Reading an antibody interface with proteasome assembly chaperone 3

The target is proteasome assembly chaperone 3 from the Asgard group of archaea, and the binder is an antibody Fv. Every structure and effect described here is a computational prediction, judged at the interface and not measured.

Target sequence: MEEPTLNTSLEVDGQKYHITAVFLENAVSIFIYDETPRLGTLAISVPGTDIMQASTLYVTGSSDAHFVRMLGERFATRIRKLVLLSISLKEISNELVMKIMQKTEQLLFEEKNEK

Starting design: VH: EVQLLESGGGLVQPGGSLRLSCAASGFTLSDYWMSWVRQAPGKGLELVSDILTLGSSSATYYSDSVKDRFTISRDDSKNTLYLQMNSLRAEDTAVYYCTVELGIVFAYWGQGTLVTVSS VL: DIQLTQSPSSLSASVGDRVTITCRASQSLKRFGNPFFHWYQQKPGKAPKLLIYRASNLQSGVPSRFSGSGSGTDFTLTISSLQPEDFATYYCQHTLIAPYTFGGGTKVEIK

The two are predicted to dock like this:
């Protein structure tokens, strides 16, 4: 069995951020956090049919809920599996969100990480 | 019925500015990844900019050819996408399309608006 | 950046002909069993129209004479029996990793 866990990190303005993906047969769990591994705002999203966008089955009711839902749905659409996304960040900016999204997509979609 | 209607194109001198608008109907613009794509006369298609709504914030992308000169934005109350184009150059001459991503593909396109940058 | 190379750049064919257009990606576009590759049709003076998504899935309302194949780096669009309304330029596109890029286009002319 291939290794089910992928990890990466990036630095933005001297702060380090971590991304961990765990691949299951029918799902992918994605954990994004700053300094300490921690469960954050959580969304569970499923892919839509064919061209249709994904939907979210569950999301925690925090201030981050909307963007965690949107990212979870994006990943579920692209992977075509159930996605569990947890994001724990102390500060959130447009630049940071974009860089984290790009790094997460690289982690998931690089050729050597195919499933 | 999904519709996208671009406006704001025209003739402008190098160094000038224009603001393009894309009025969306039949869907809520802020629920989707929205893009501007351009086509120079007789040439192919080039992605210009993307915007994705992330709560009260937006994630944006710009191609290297327009970075720091163009700004993508939206007004959710008007269901309208914008492209502010500053410091325009002759190579920015193109038909500009707005488009929406449904999942992993750009499924709906507006009719386009022509921008001509010429002395 | 992922490069897409379309060929031919143009072609002429008669009504009823079988037409084949190819597009090659600089790296594999397949992830999780999905090719992140699409075909668009653009008629003169009109916006692009989605024709085929994920390499082989026909968009609703597109005639069955259009088909697509491929899954990695080499993709093919086929028109089984060319019709007068198929005069257009065809573009491939990938949506794997930003920036999403288009091929250079293939102009199809009817003799």
């Amino acid at each position: 069995m291939e290794e089910p866990t992928l990890n990466t990190s990036l630095e933005v303005d001297g702060q380090k951020y971590h991304i961990t993906a765990v691949f299951l047969e029918n799902a992918v769990s994605i954990f994004i956090y700053d300094e300490t591994p921690r469960l954050g705002t959580l969304a569970i999203s499923v892919p839509g049919t064919d061209i249709m966008q994904a939907s979210t089955l569950y999301v925690t009711g925090s201030s981050d809920a909307h963007f965690v839902r949107m990212l979870g749905e994006r990943f579920a659409t692209r992977i075509r599996k159930l996605v569990l996304l947890s994001i724990s960040l102390k500060e959130i900016s447009n630049e940071l969100v974009m860089k984290i999204m790009q790094k997460t997509e690289q982690l998931l979609f690089e050729e050597k990480n195919e499933k | 019925e999904v519709q996208l209607l671009e406006s704001g194109g025209g003739l402008v001198q190098p160094g000038g500015s224009l603001r393009l608008s894309c009025a969306a109907s039949g869907f809520t613009l802020s629920d989707y990844w929205m893009s501007w794509v351009r086509q120079a006369p007789g040439k192919g298609l080039e992605l210009v900019s993307d915007i994705l709504t992330l709560g009260s914030s937006s994630a944006t992308y710009y191609s290297d050819s327009v970075k720091d000169r163009f700004t993508i934005s939206r007004d959710d109350s008007k269901n309208t996408l914008y492209l502010q184009m500053n410091s325009l150059r002759a190579e920015d001459t193109a038909v500009y399309y707005c488009t929406v991503e449904l999942g992993i593909v750009f499924a709906y396109w507006g009719q386009g608006t022509l921008v001509t940058v010429s002395s | 950046d992922i490069q897409l190379t379309q060929s031919p750049s143009s072609l002429s064919a008669s009504v009823g002909d079988r037409v084949t257009i190819t597009c090659r990606a600089s790296q594999s576009l397949k992830r999780f069993g999905n090719p992140f590759f699409h075909w668009y049709q653009q008629k003169p003076g009109k916006a692009p129209k989605l024709l085929i998504y994920r390499a082989s899935n026909l968009q609703s309302g597109v005639p069955s004479r259009f088909s697509g194949s491929g899954s990695g780096t080499d993709f093919t669009l086929t028109i089984s029996s060319l019709q007068p309304e198929d005069f257009a330029t065809y573009y491939c596109q990938h949506t794997l990793i930003a920036p999403y890029t288009f091929g250079g286009g293939t102009k199809v002319e009817i003799k």

Numbering runs sequentially along each chain, not by an antibody scheme. Binder residues are marked VH or VL, and unmarked residues belong to the target.

At the start, CDR-H2 lies against helical residues F67, M70, V97 and M98, while VH E101 forms a salt bridge with R74. CDR-L1 gathers around F109, with VL F32 reaching F23, I79 and L108, and CDR-L3 hydrogen-bonds to R74 and R78. Each step is compared with the baseline, the best design so far.

Step 1. Do L to Y at VH position 54 and I to L at VL position 97 leave binding unchanged? Result: No, predicted binding goes up. In CDR-H2, tyrosine keeps leucine's contacts with F67 and V97, reaches I92 and hydrogen-bonds to N94. In CDR-L3, isoleucine only grazed R78 and F109, whereas leucine rests against E105, Q106 and F109. Either closer fit could explain the gain, and both edits enter the baseline.

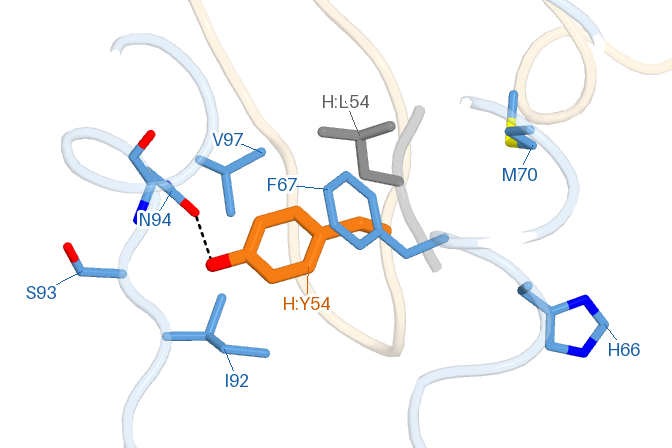
VH L to Y at position 54 near F67, I92, N94 and V97, with the old side chain gray, the new one orange and target residues blue. Here and below, any dashes link polar atoms that lie close in one sampled model; the discussion ignores those that don't recur across predictions.

Step 2. What happens to target engagement with N to G at VL position 34 and R to Q at VL position 54? Result: Engagement is predicted to weaken. Glutamine in CDR-L2 replaces a like-charge encounter with R80 by a hydrogen bond, which looks helpful. But glycine in CDR-L1 gives up asparagine's own bond to R80, and nearby VL F32 loses N113. The loop may have loosened. The baseline stays.

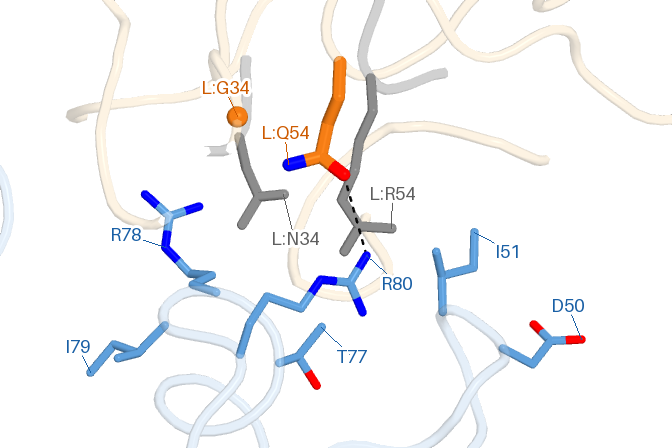
VL N to G at position 34 and R to Q at position 54, near D50 and R80.

Step 3. Do R to K at VL position 31 and F to E at VL position 36 leave affinity intact? Result: No, modelled affinity drops. Lysine keeps the charge and still touches F109, but loses arginine's hydrogen bonds to the F109 and E110 backbone. Glutamate only brushes R78 and F109, where phenylalanine lay against both. Charge alone seems a poor substitute for shape in CDR-L1, and neither edit is kept.

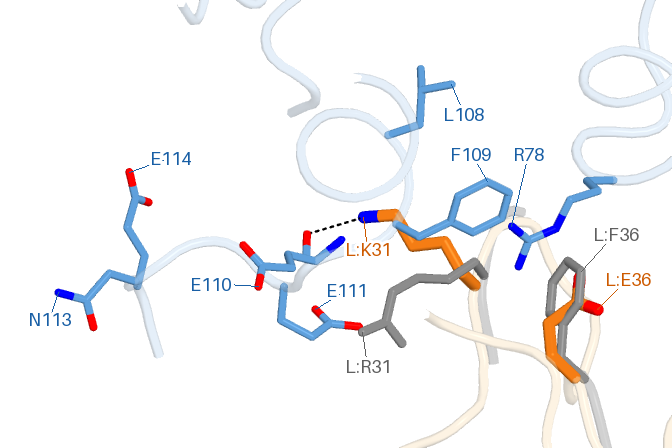
VL R to K at position 31 and F to E at position 36, near R78, F109 and E110.

Step 4. If we make Y to T at VH position 54 and R to I at VL position 54, do we lose affinity? Result: Yes, predicted affinity falls. Threonine touches F67 and M70 and bonds to N94 through its backbone, but lacks tyrosine's reach to I92 and V97. Isoleucine removes the positive charge beside R80 without making any lasting contact. Relieving that repulsion is apparently not enough, and the baseline stands.

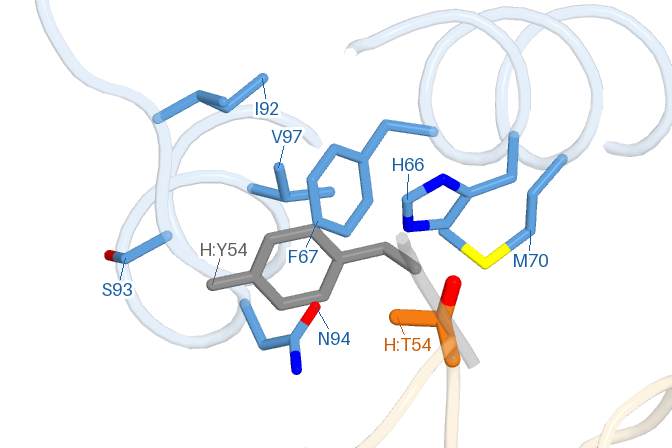
VH Y to T at position 54, near F67, M70, I92, N94 and V97.

Step 5. How do A to L at VH position 59 and L to S at VH position 102 affect affinity? Result: Computed affinity increases. Alanine in CDR-H2 met V97 and M98, and leucine extends to F67 and M70 as well, filling out a hydrophobic patch between helices. In CDR-H3, a glancing contact with I51 gives way to equally faint ones with Q53 and T77. The new leucine is the likelier contributor, though it is not tested alone. Both edits carry forward.

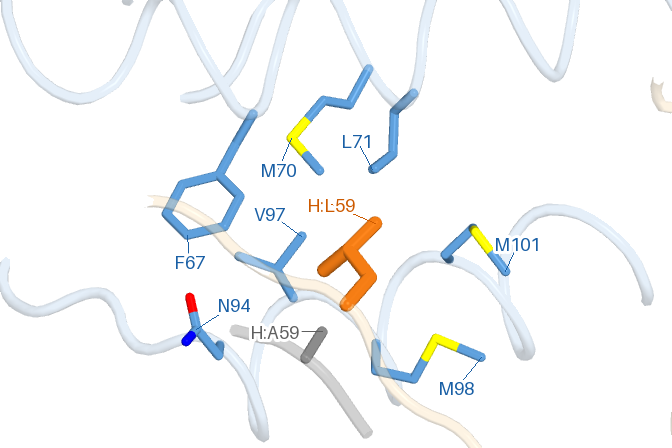
VH A to L at position 59, near F67, M70, V97 and M98.

Step 6. Up, down or flat: where does binding go with F to P at VL position 32 and F to T at VL position 36? Result: Sharply down, in the prediction. The variant cannot be placed reliably on the target, so its contacts are unknown. VL F32 was nestled among F23, I79, K81, L108, F109 and N113, and VL F36 covered R78 and F109. Removing both rings, while proline constrains the backbone, plausibly dismantles this anchor. We keep the baseline.

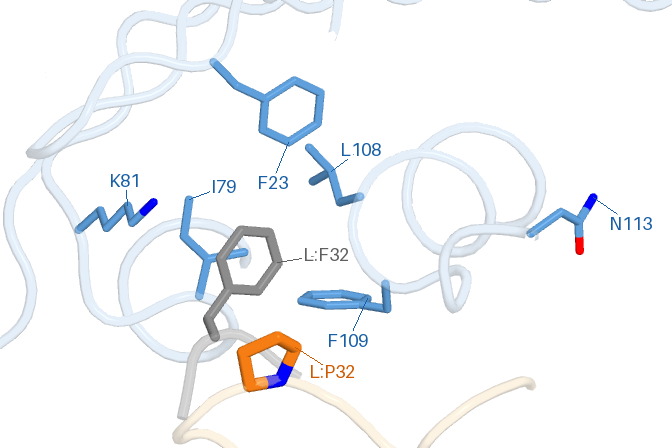
VL F to P at position 32, near F23, I79, L108 and F109.

Step 7. Do S to G at VH position 102 and R to L at VL position 31 leave binding unchanged? Result: No, expected binding goes down steeply. Again no dependable bound arrangement emerges. Serine had little contact to lose, although glycine may make CDR-H3 more flexible. Leucine cannot reproduce arginine's hydrogen bonds to the F109 and E110 backbone, which may matter more. Both edits are dropped.

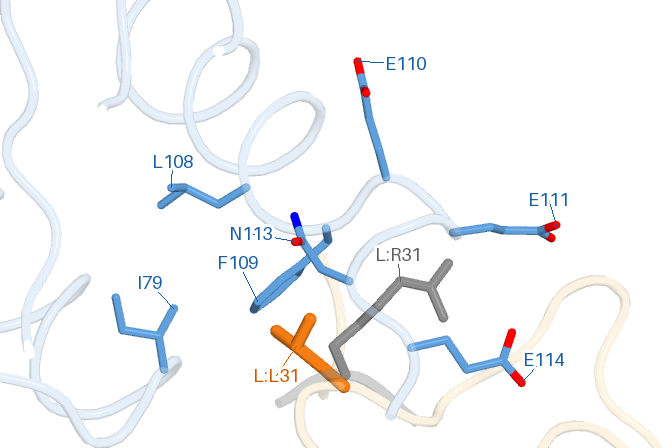
VL R to L at position 31, overlaid on the baseline's pose near F109, E110 and N113.

Step 8. What follows for target engagement from Y to W at VH position 32 and E to Q at VH position 101? Result: Engagement is predicted to strengthen. Tryptophan in CDR-H1 only skims I51 and Q53, where tyrosine rested on Q53, and glutamine in CDR-H3 gives up the salt bridge to R74. Elsewhere, VH S58 gains a hydrogen bond to N94, while VH D31 approaches the like-charged E73. These contacts do not readily explain the gain. Both edits join the baseline.

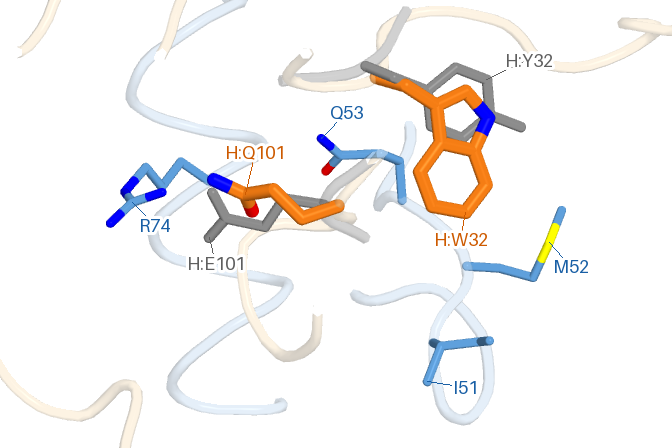
VH Y to W at position 32 and E to Q at position 101, near I51, Q53 and R74.

Step 9. Is affinity intact after Y to Q at VH position 54 and N to Y at VL position 34? Result: No, predicted affinity drops. In this baseline, VH Y54 has shifted to lie along H66, R69 and M70, hydrogen-bonding to R69. Glutamine loses that bond and the H66 contact. The new VL tyrosine meets R80 more fully than asparagine now does, but this seems not to compensate. The baseline is unchanged.

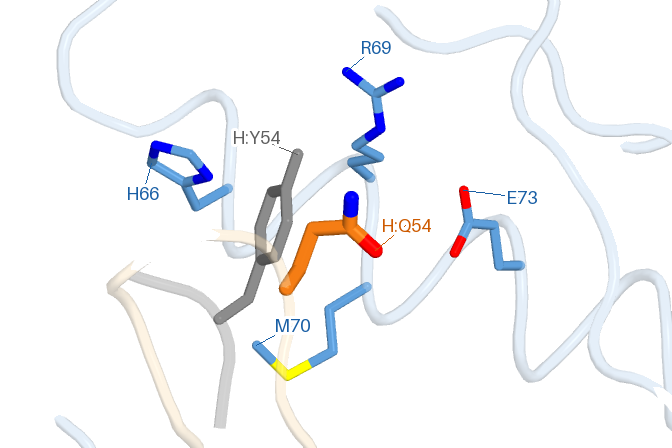
VH Y to Q at position 54, near H66, R69 and M70.

Step 10. If we make R to V at VL position 31 and L to F at VL position 96, do we lose affinity? Result: Yes, modelled affinity falls. Valine touches F109, K112 and N113 but cannot supply arginine's hydrogen bond to the F109 backbone. Phenylalanine in CDR-L3 merely repeats leucine's contact with F109 and backbone bond to R78. The pattern again suggests that the arginine matters, and neither edit is adopted.

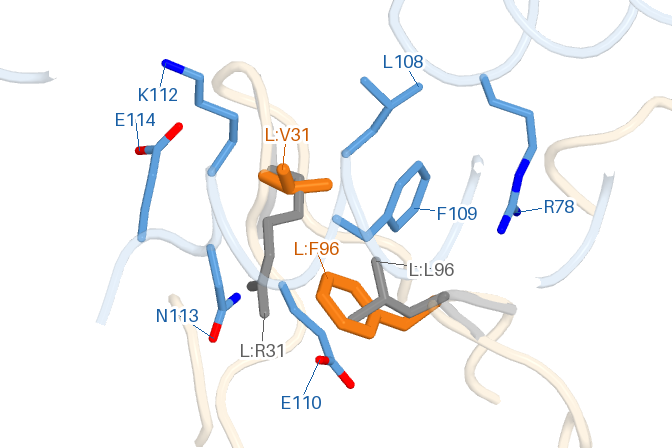
VL R to V at position 31 and L to F at position 96, near R78, F109 and N113.

Step 11. What is the effect on affinity of W to F at VH position 33 and F to W at VL position 32? Result: Computed affinity decreases. The smaller ring in CDR-H1 keeps R74 and M101 but loses M98. The larger ring in CDR-L1 reaches V28 and trades packing against L108 for a hydrogen bond to its backbone. Lost VH coverage or a tight VL fit could be responsible. The baseline holds.

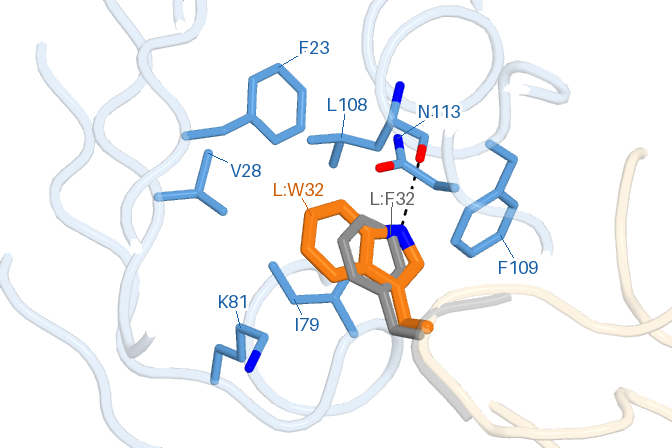
VL F to W at position 32, near F23, V28, I79 and L108.

Step 12. Is binding up, down or flat with F to W at VL position 36 and L to W at VL position 96? Result: Far down, by prediction. VL W36 retains R78 and F109, adding T77 and a hydrogen bond to the R78 backbone, while VL W96 keeps leucine's contacts. Across the interface, however, VH Y54 loses its bond to R69 and VH S58 loses one to N94. Two bulky rings may shift the whole Fv, though the local contacts do not explain so large a fall. Neither is retained.

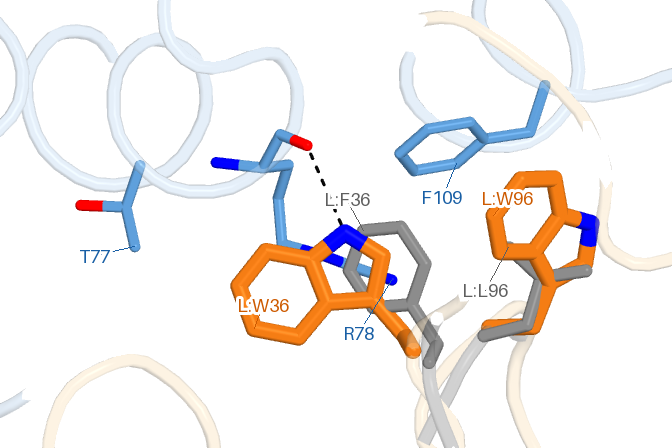
VL F to W at position 36 and L to W at position 96, near T77, R78 and F109.

Step 13. Do V to I at VH position 105 and F to I at VL position 32 leave binding unchanged? Result: Yes, predicted binding is about the same. In CDR-H3, isoleucine meets I51 just as valine did. VL I32 loses L108 but holds F23, I79, K81, F109 and the backbone bond with N113. This pocket therefore seems to accept a sizeable hydrophobic side chain without a ring. With no clear gain, the baseline stays.

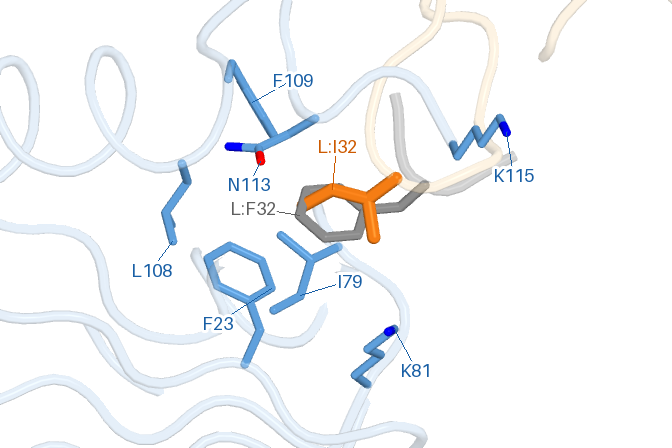
VL F to I at position 32, near F23, I79, K81 and F109.

Step 14. How does target engagement respond to S to T at VL position 28 and F to Y at VL position 32? Result: Weaker engagement is predicted. Threonine in CDR-L1 loses serine's hydrogen bond to E114 and touches E111 instead. Tyrosine keeps most of phenylalanine's packing and bonds to the L108 backbone, but swaps N113 for a backbone bond to E114. Either the lost serine bond or a hydroxyl in a largely nonpolar pocket could be costly. Both edits are set aside.

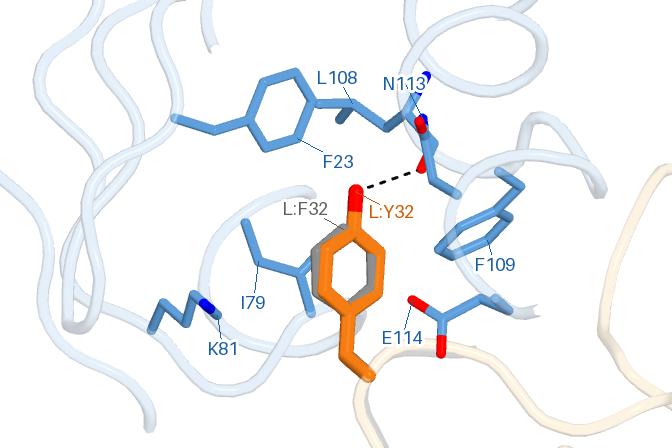
VL F to Y at position 32, near F23, L108, N113 and E114.

Step 15. Do S to E at VH position 58 and F to A at VL position 32 leave affinity intact? Result: No, expected affinity drops greatly. Glutamate in CDR-H2 keeps the backbone bond to N94 but loses serine's side-chain bond. Alanine makes no lasting contact where phenylalanine filled the pocket, and VL S28 and VL L97 lose their holds on E114 and F109. The emptied pocket is the likelier cause. The baseline remains.

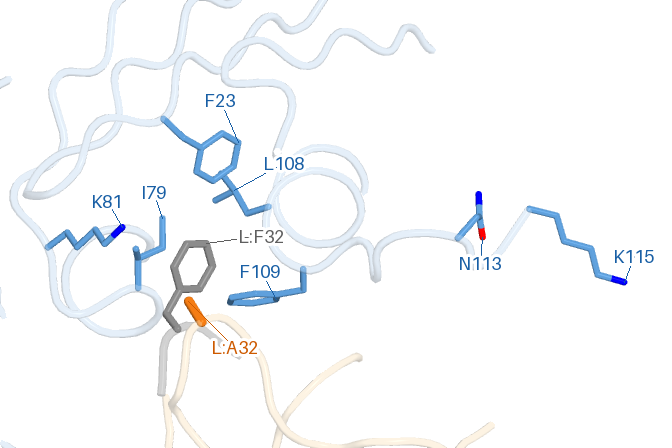
VL F to A at position 32, near F23, I79, L108 and F109.

The best design overall comes from step 8. It carries VH W32, Y54, L59, Q101 and S102 together with VL L97, and is predicted to bind far better than the start, with a confidently modelled interface.

Final design: VH: EVQLLESGGGLVQPGGSLRLSCAASGFTLSDWWMSWVRQAPGKGLELVSDILTYGSSSLTYYSDSVKDRFTISRDDSKNTLYLQMNSLRAEDTAVYYCTVQSGIVFAYWGQGTLVTVSS VL: DIQLTQSPSSLSASVGDRVTITCRASQSLKRFGNPFFHWYQQKPGKAPKLLIYRASNLQSGVPSRFSGSGSGTDFTLTISSLQPEDFATYYCQHTLLAPYTFGGGTKVEIK

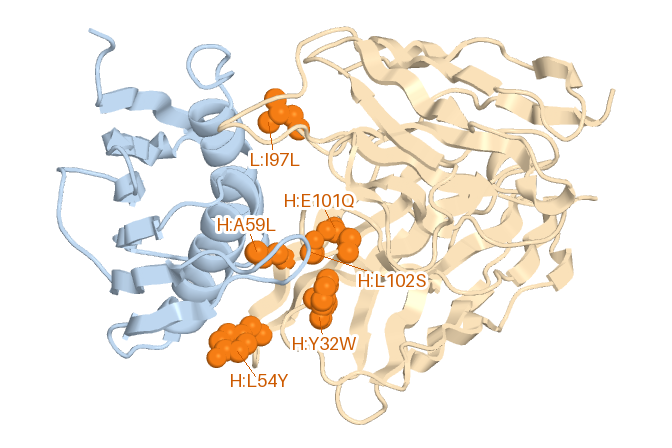
The whole final complex, with the target pale blue, the binder pale orange and side chains that differ from the start as orange spheres.

What does this target want? Since every step pairs two edits, single-position preferences are inferences. Around F109, the predictions favor a sizeable nonpolar side chain at VL 32, phenylalanine or isoleucine, with arginine at VL 31 to bond to the target backbone. They also favor phenylalanine at VL 36 and leucines at VL 96 and 97 beside R78 and F109. On the helical face, they favor tryptophan at VH 33, leucine at VH 59 for the F67, M70, V97 and M98 patch, and a hydrogen-bonding ring, tyrosine, at VH 54. Serines at VH 58 and VL 28 suit N94 and E114, while the salt bridge to R74 appears dispensable.

The predictions argue against emptying the VL 32 pocket or placing proline, tyrosine or tryptophan in it, replacing VL R31, putting small or charged residues at VL 36, and crowding VL 36 and 96 with tryptophans.